Engineer: Which surface of the target does the binder cover?

Analyst: It covers several strands, their adjoining loops and a short helical turn on the PH domain of human pleckstrin homology domain-containing family A member 1.

Engineer: The target sequence is: AVIKAGYCVKQGAVMKNWKRRYFQLDENTIGYFKSELEKEPLRVIPLKEVHKVQECKQSDIMMRDNLFEIVTTSRTFYVQADSPEEMHSWIKAVSGAIV

The starting antibody Fv is: VH: QVQLQESGAELVRPGASVKLSCKASGYTFTIYFMNWVKQRPGQGLEWIGNIYPSKNFINYNQKFKDKATLTVDKSSNTAYIQLSSPTSEDSAVYYCTRYSSKERYWGQGTTLTVSA VL: DIQLTQSPALMSASPGEKVTMTCSASSSVEYMYWYQQKPRSSPKPWIYLTSNLASGVPARFSGSGSGTSYSLTISSMEAEDAATYYCQQSDIDSWTFGGGTKLELK

How should I read the mutations?

Analyst: HC and LC mark the binder's heavy and light chains, each numbered sequentially; residues without either label belong to the target. All structures and outcomes are computed, and none has been checked by experiment. Each step is compared with the working design, the best so far.

Engineer: What happens with HC tyrosine 52 to tryptophan plus LC isoleucine 92 to leucine?

Analyst: Predicted binding is much weaker. HC Tyr52 rests on Thr29, Val44 and Pro46, and LC Ile92 on Ile45. The variant has no reliable placement; tryptophan may be too bulky, but either mutation could be responsible.

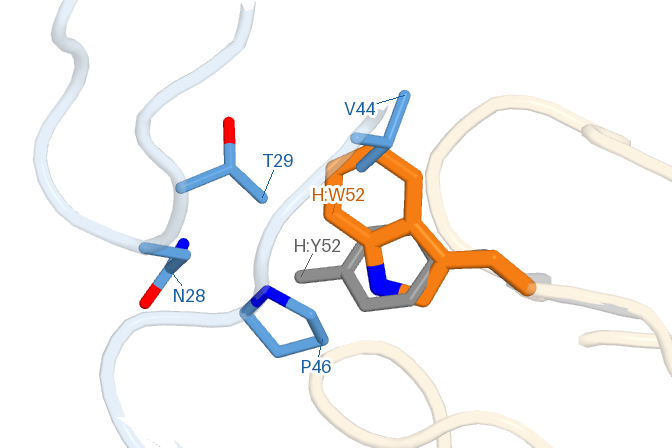
HC tyrosine 52 to tryptophan, overlaid on the earlier pose near Thr29, Val44 and Pro46, with the old side chain gray, the new orange and target residues blue. Dashes in these pictures mark polar contacts in a single prediction; some don't hold up in repeat predictions, and the text doesn't count them.

Engineer: And LC aspartate 93 to asparagine?

Analyst: It is expected to reduce affinity. The aspartate forms a salt bridge with Arg43, whereas neutral asparagine only grazes Leu42 and Arg43. The shapes are similar, so charge probably matters.

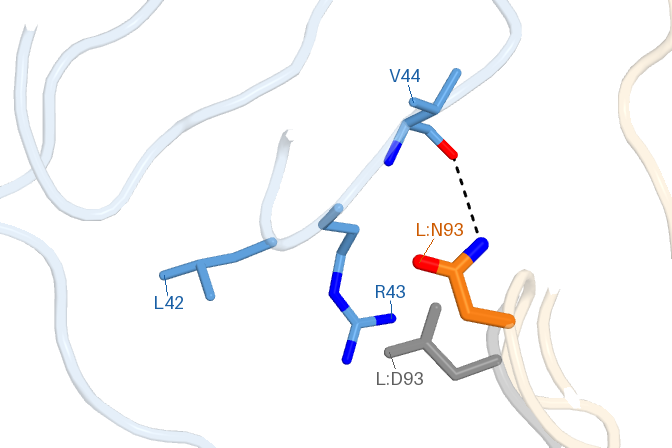
LC aspartate 93 to asparagine beside Leu42, Arg43 and Val44.

Engineer: What about HC tyrosine 52 to phenylalanine?

Analyst: This is predicted to boost binding, and it enters the working design. Both rings lie against Thr29, Val44 and Pro46. With contacts unchanged, one inference is that this largely nonpolar patch suits a ring without a hydroxyl.

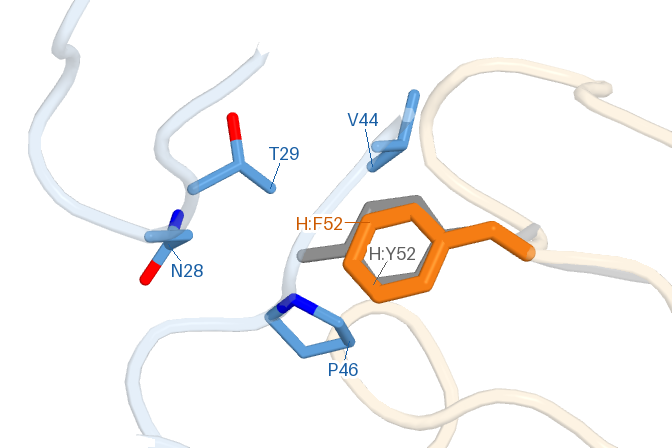
HC tyrosine 52 to phenylalanine near Thr29, Val44 and Pro46.

Engineer: How does LC serine 90 to arginine fare?

Analyst: Predicted affinity decreases sharply. Either residue only brushes Ser74, while HC Phe33 loses its contact with Val44. The long, charged side chain may disturb how the antibody sits.

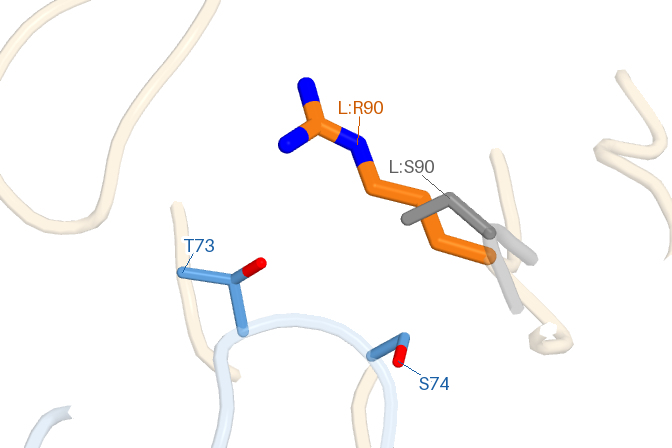
LC serine 90 to arginine beside Thr73 and Ser74.

Engineer: And HC serine 101 to leucine?

Analyst: The variant is predicted to bind better and becomes the working design. Serine makes only glancing contact with Lys48, His51 and Thr73. Leucine settles against His51 and Thr73, plausibly filling space that serine leaves open.

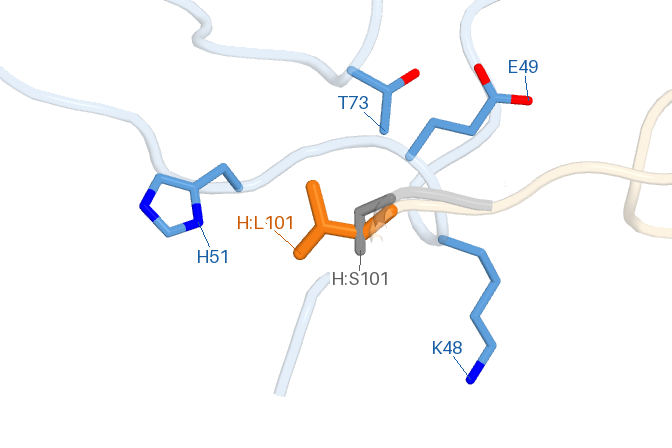
HC serine 101 to leucine among Lys48, Glu49, His51 and Thr73.

Engineer: What comes of HC isoleucine 31 to threonine with HC tyrosine 32 to phenylalanine?

Analyst: Together they are predicted to diminish binding greatly. HC Ile31 touches Asn28 and Lys48, but threonine keeps only Asn28. Either ring at HC 32 meets Lys48. Reduced packing or the missing hydroxyl could contribute.

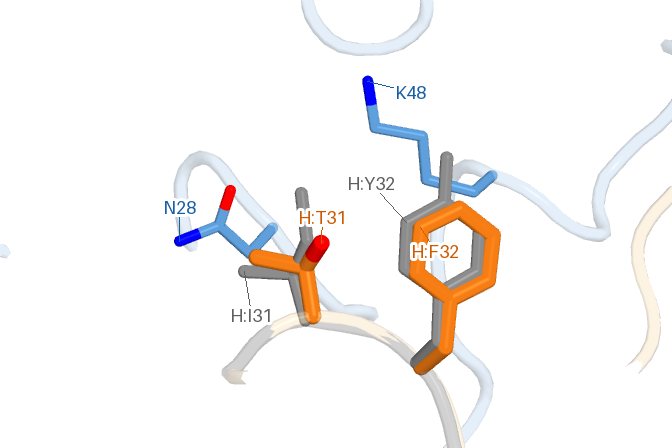
HC isoleucine 31 to threonine and HC tyrosine 32 to phenylalanine near Asn28 and Lys48.

Engineer: Take HC phenylalanine 52 to methionine and HC phenylalanine 57 to aspartate.

Analyst: The pair is predicted to bind far worse. The original rings cover Thr29, Pro46 and the stretch from Pro41 to Val44. With a flexible chain and a small acid replacing them, no dependable pose emerges. Lost aromatic packing is a likely cause, though the two effects cannot be separated.

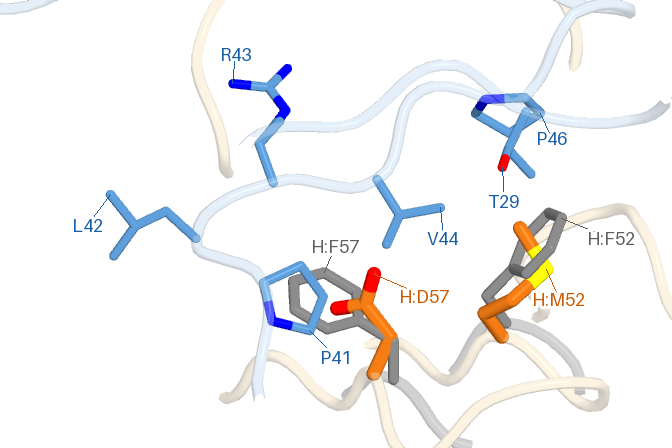
HC phenylalanine 52 to methionine and HC phenylalanine 57 to aspartate, overlaid on the earlier pose near Thr29, Pro41, Val44 and Pro46.

Engineer: What does LC tyrosine 33 to phenylalanine do?

Analyst: Predicted binding is weaker. The tyrosine hydrogen-bonds to the backbone of Thr73, which phenylalanine hardly reaches. Unlike the hydroxyl at HC 52, this one has a partner and seems useful.

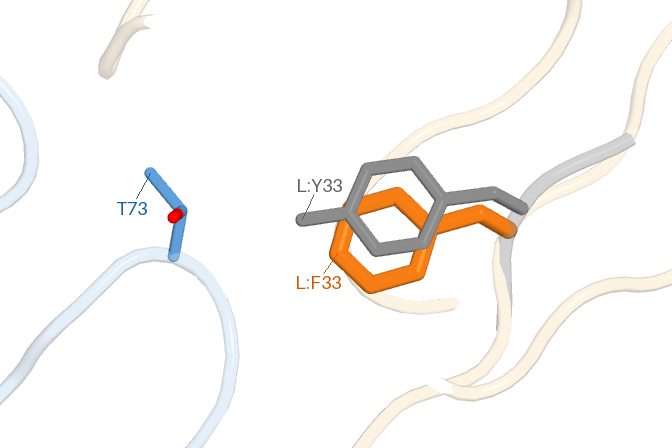
LC tyrosine 33 to phenylalanine beside Thr73.

Engineer: And HC phenylalanine 57 to leucine?

Analyst: It is expected to reduce affinity substantially. The ring spans Pro41, Leu42, Arg43 and Val44, while leucine retains only Val44. Being hydrophobic appears insufficient without a broad, flat face.

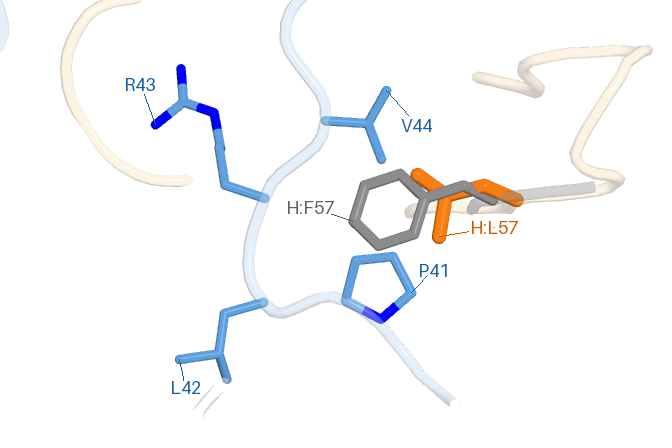
HC phenylalanine 57 to leucine along Pro41, Leu42, Arg43 and Val44.

Engineer: How about HC tyrosine 99 to asparagine with HC serine 100 to arginine?

Analyst: Predicted affinity decreases. Asparagine gives up most of the tyrosine's contact with Glu49. Arginine presses against Lys48, which serine only skims, and LC Tyr31 gains contact with Arg75. Bringing two positive side chains together may be costly, but neither mutation is isolated.

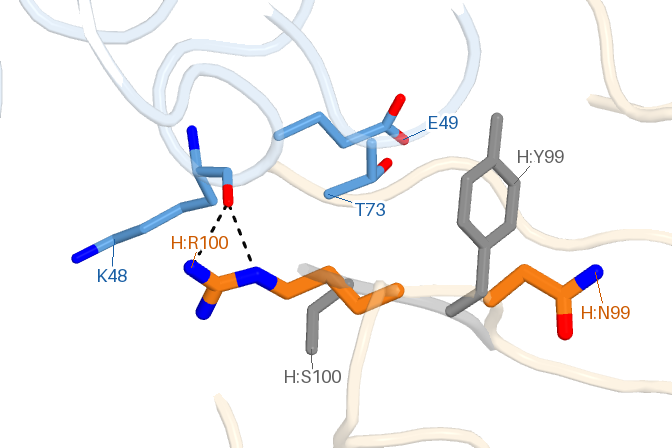
HC tyrosine 99 to asparagine and HC serine 100 to arginine near Lys48, Glu49 and Thr73.

Engineer: What follows from LC tyrosine 31 to aspartate?

Analyst: The design is predicted to bind much worse. The tyrosine leans on Thr73 and Ser74; aspartate makes no lasting target contact, and HC Phe33 loses Val44. The ring probably helps seat the antibody on this loop.

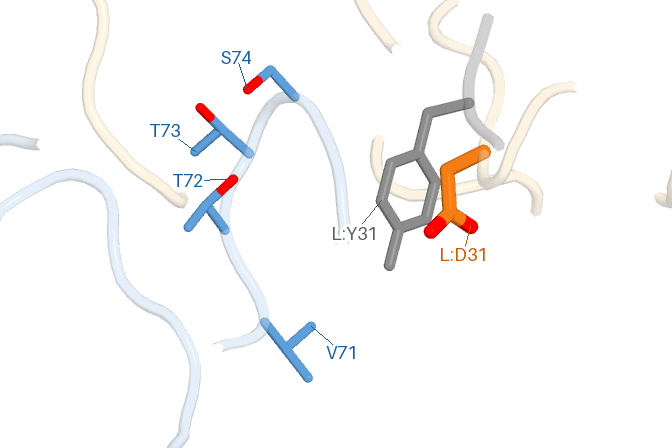
LC tyrosine 31 to aspartate near Thr72, Thr73 and Ser74.

Engineer: And HC lysine 55 to phenylalanine?

Analyst: This is predicted to diminish binding markedly. Both side chains contact Thr29 and Val44, but only lysine forms a salt bridge with Asp26. Packing alone apparently cannot replace that charge pair.

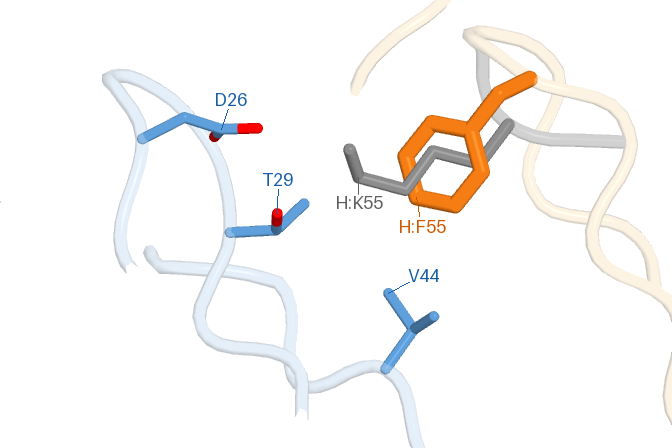
HC lysine 55 to phenylalanine beside Asp26, Thr29 and Val44.

Engineer: What about HC phenylalanine 57 to leucine together with HC tyrosine 99 to tryptophan?

Analyst: Predicted binding is far weaker. The original residues cover Pro41 through Val44 and Glu49, respectively, but the variant lacks a trustworthy pose. The leucine alone already brings a large predicted loss, so this says little about tryptophan.

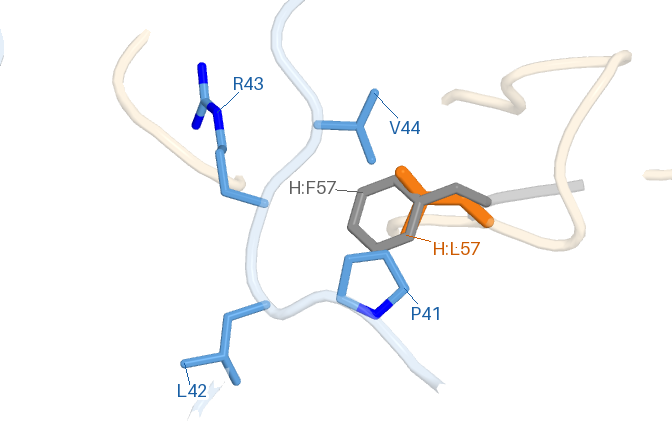
HC phenylalanine 57 to leucine near Pro41, Leu42, Arg43 and Val44.

Engineer: Consider HC isoleucine 31 to serine with HC tyrosine 99 to glutamate.

Analyst: Predicted affinity decreases steeply. Serine only grazes Asn28, Pro46 and Lys48, losing isoleucine's firmer contacts. Glutamate hydrogen-bonds to Thr73 but puts a negative charge near Glu49, where tyrosine is neutral. Lost packing, repulsion or both may outweigh that bond and a new contact between LC Tyr31 and Arg75.

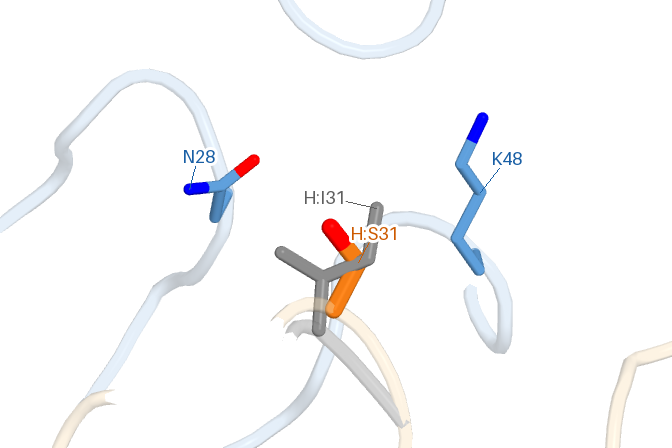
HC isoleucine 31 to serine near Asn28 and Lys48.

Engineer: How does HC phenylalanine 33 to tyrosine turn out?

Analyst: It is predicted to bind worse. Tyrosine keeps Pro46 but trades packing against Val44 for a hydrogen bond to its backbone, and HC Ile31 loses Lys48. The new bond may not repay the disturbed fit.

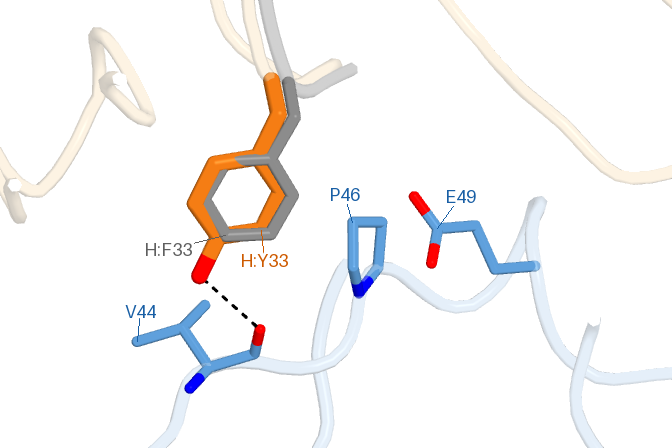
HC phenylalanine 33 to tyrosine near Val44, Pro46 and Glu49.

Engineer: And LC glutamate 30 to tryptophan?

Analyst: That is expected to reduce affinity. Tryptophan still contacts Arg75 and Thr76 but lacks glutamate's hydrogen bonds to the Thr76 backbone and side chain. LC Tyr31 also loses Ser74. This site seems to prefer hydrogen bonding to bulk.

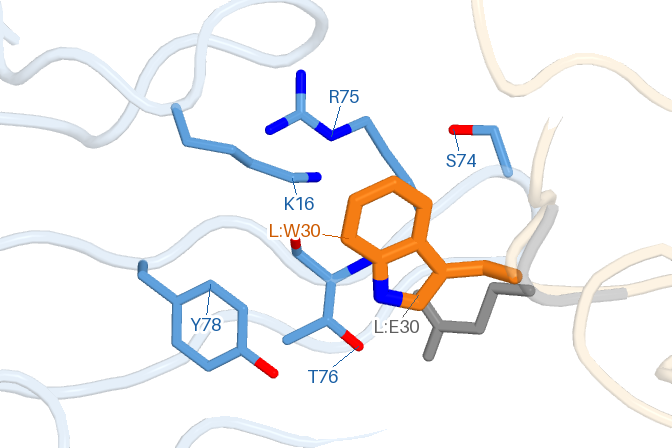
LC glutamate 30 to tryptophan beside Ser74, Arg75 and Thr76.

Engineer: What happens with HC tyrosine 99 to serine plus LC glutamate 30 to asparagine?

Analyst: The pair is expected to enhance affinity, and both join the working design. Serine keeps little of tyrosine's contact with Glu49. Where glutamate bonds only to Thr76, asparagine hydrogen-bonds to Thr76 and the backbones of Thr72 and Arg75, and its own backbone bonds to that of Ser74.

HC Leu101 gains Glu49 and Val50, and LC Tyr31 bonds to His51 while losing Ser74. HC Ile31 lets go of Lys48, and HC Phe33 of Val44. The richer polar network may explain the result, but neither mutation can take sole credit.

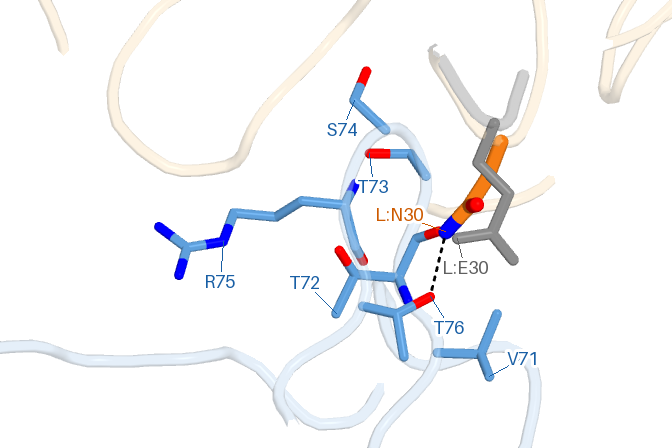
LC glutamate 30 to asparagine along Thr72 through Thr76, with the old binder overlaid on the new pose.

Engineer: And HC serine 99 to arginine?

Analyst: Predicted binding is considerably weaker. Like serine, arginine scarcely contacts Glu49, forming no salt bridge, and it only brushes Thr73. The pose shifts, breaking hydrogen bonds from LC Asn30 to Arg75 and from LC Tyr31 and LC Ser90 to Thr73. Arginine may not fit this arrangement.

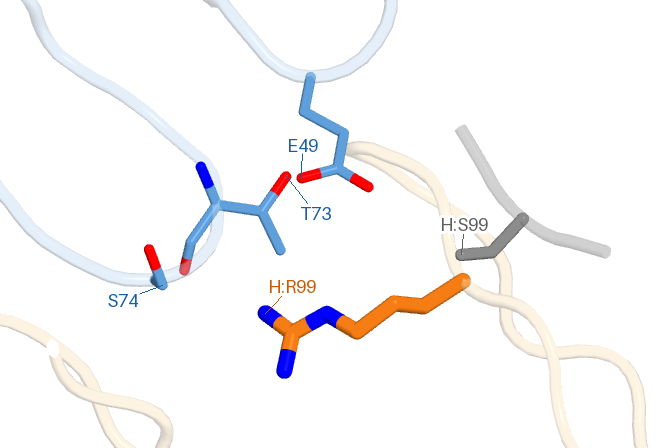
HC serine 99 to arginine near Glu49, Thr73 and Ser74.

Engineer: Which design comes out best overall?

Analyst: The one carrying HC Phe52, HC Ser99, HC Leu101 and LC Asn30. It is predicted to bind far better than the start, with a confidently modelled interface.

Its sequence is: VH: QVQLQESGAELVRPGASVKLSCKASGYTFTIYFMNWVKQRPGQGLEWIGNIFPSKNFINYNQKFKDKATLTVDKSSNTAYIQLSSPTSEDSAVYYCTRSSLKERYWGQGTTLTVSA VL: DIQLTQSPALMSASPGEKVTMTCSASSSVNYMYWYQQKPRSSPKPWIYLTSNLASGVPARFSGSGSGTSYSLTISSMEAEDAATYYCQQSDIDSWTFGGGTKLELK

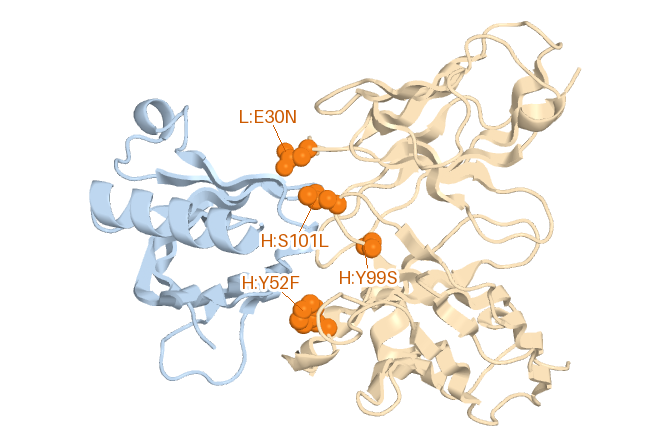
The final complex, with the target pale blue, the binder pale orange and side chains differing from the start as orange spheres.

Engineer: So what does this target want from a binder?

Analyst: The predictions favor phenylalanines at HC 33, 52 and 57 over Thr29 and the Pro41 to Pro46 stretch, flanked by two salt bridges: HC Lys55 with Asp26, and LC Asp93 with Arg43. Leucine suits HC 101, beside His51. Along Thr72 to Thr76, they favor tyrosines at LC 31 and 33, serine at LC 90 and a hydrogen-bonding residue at LC 30. Asparagine there is supported only together with HC Ser99.

They argue against neutralizing either salt bridge, shrinking HC Phe57, adding a hydroxyl at HC 33, or placing tryptophan at LC 30 or arginine at LC 90 or HC 99. Keeping HC Ile31 also looks prudent, although its replacements appear only in pairs.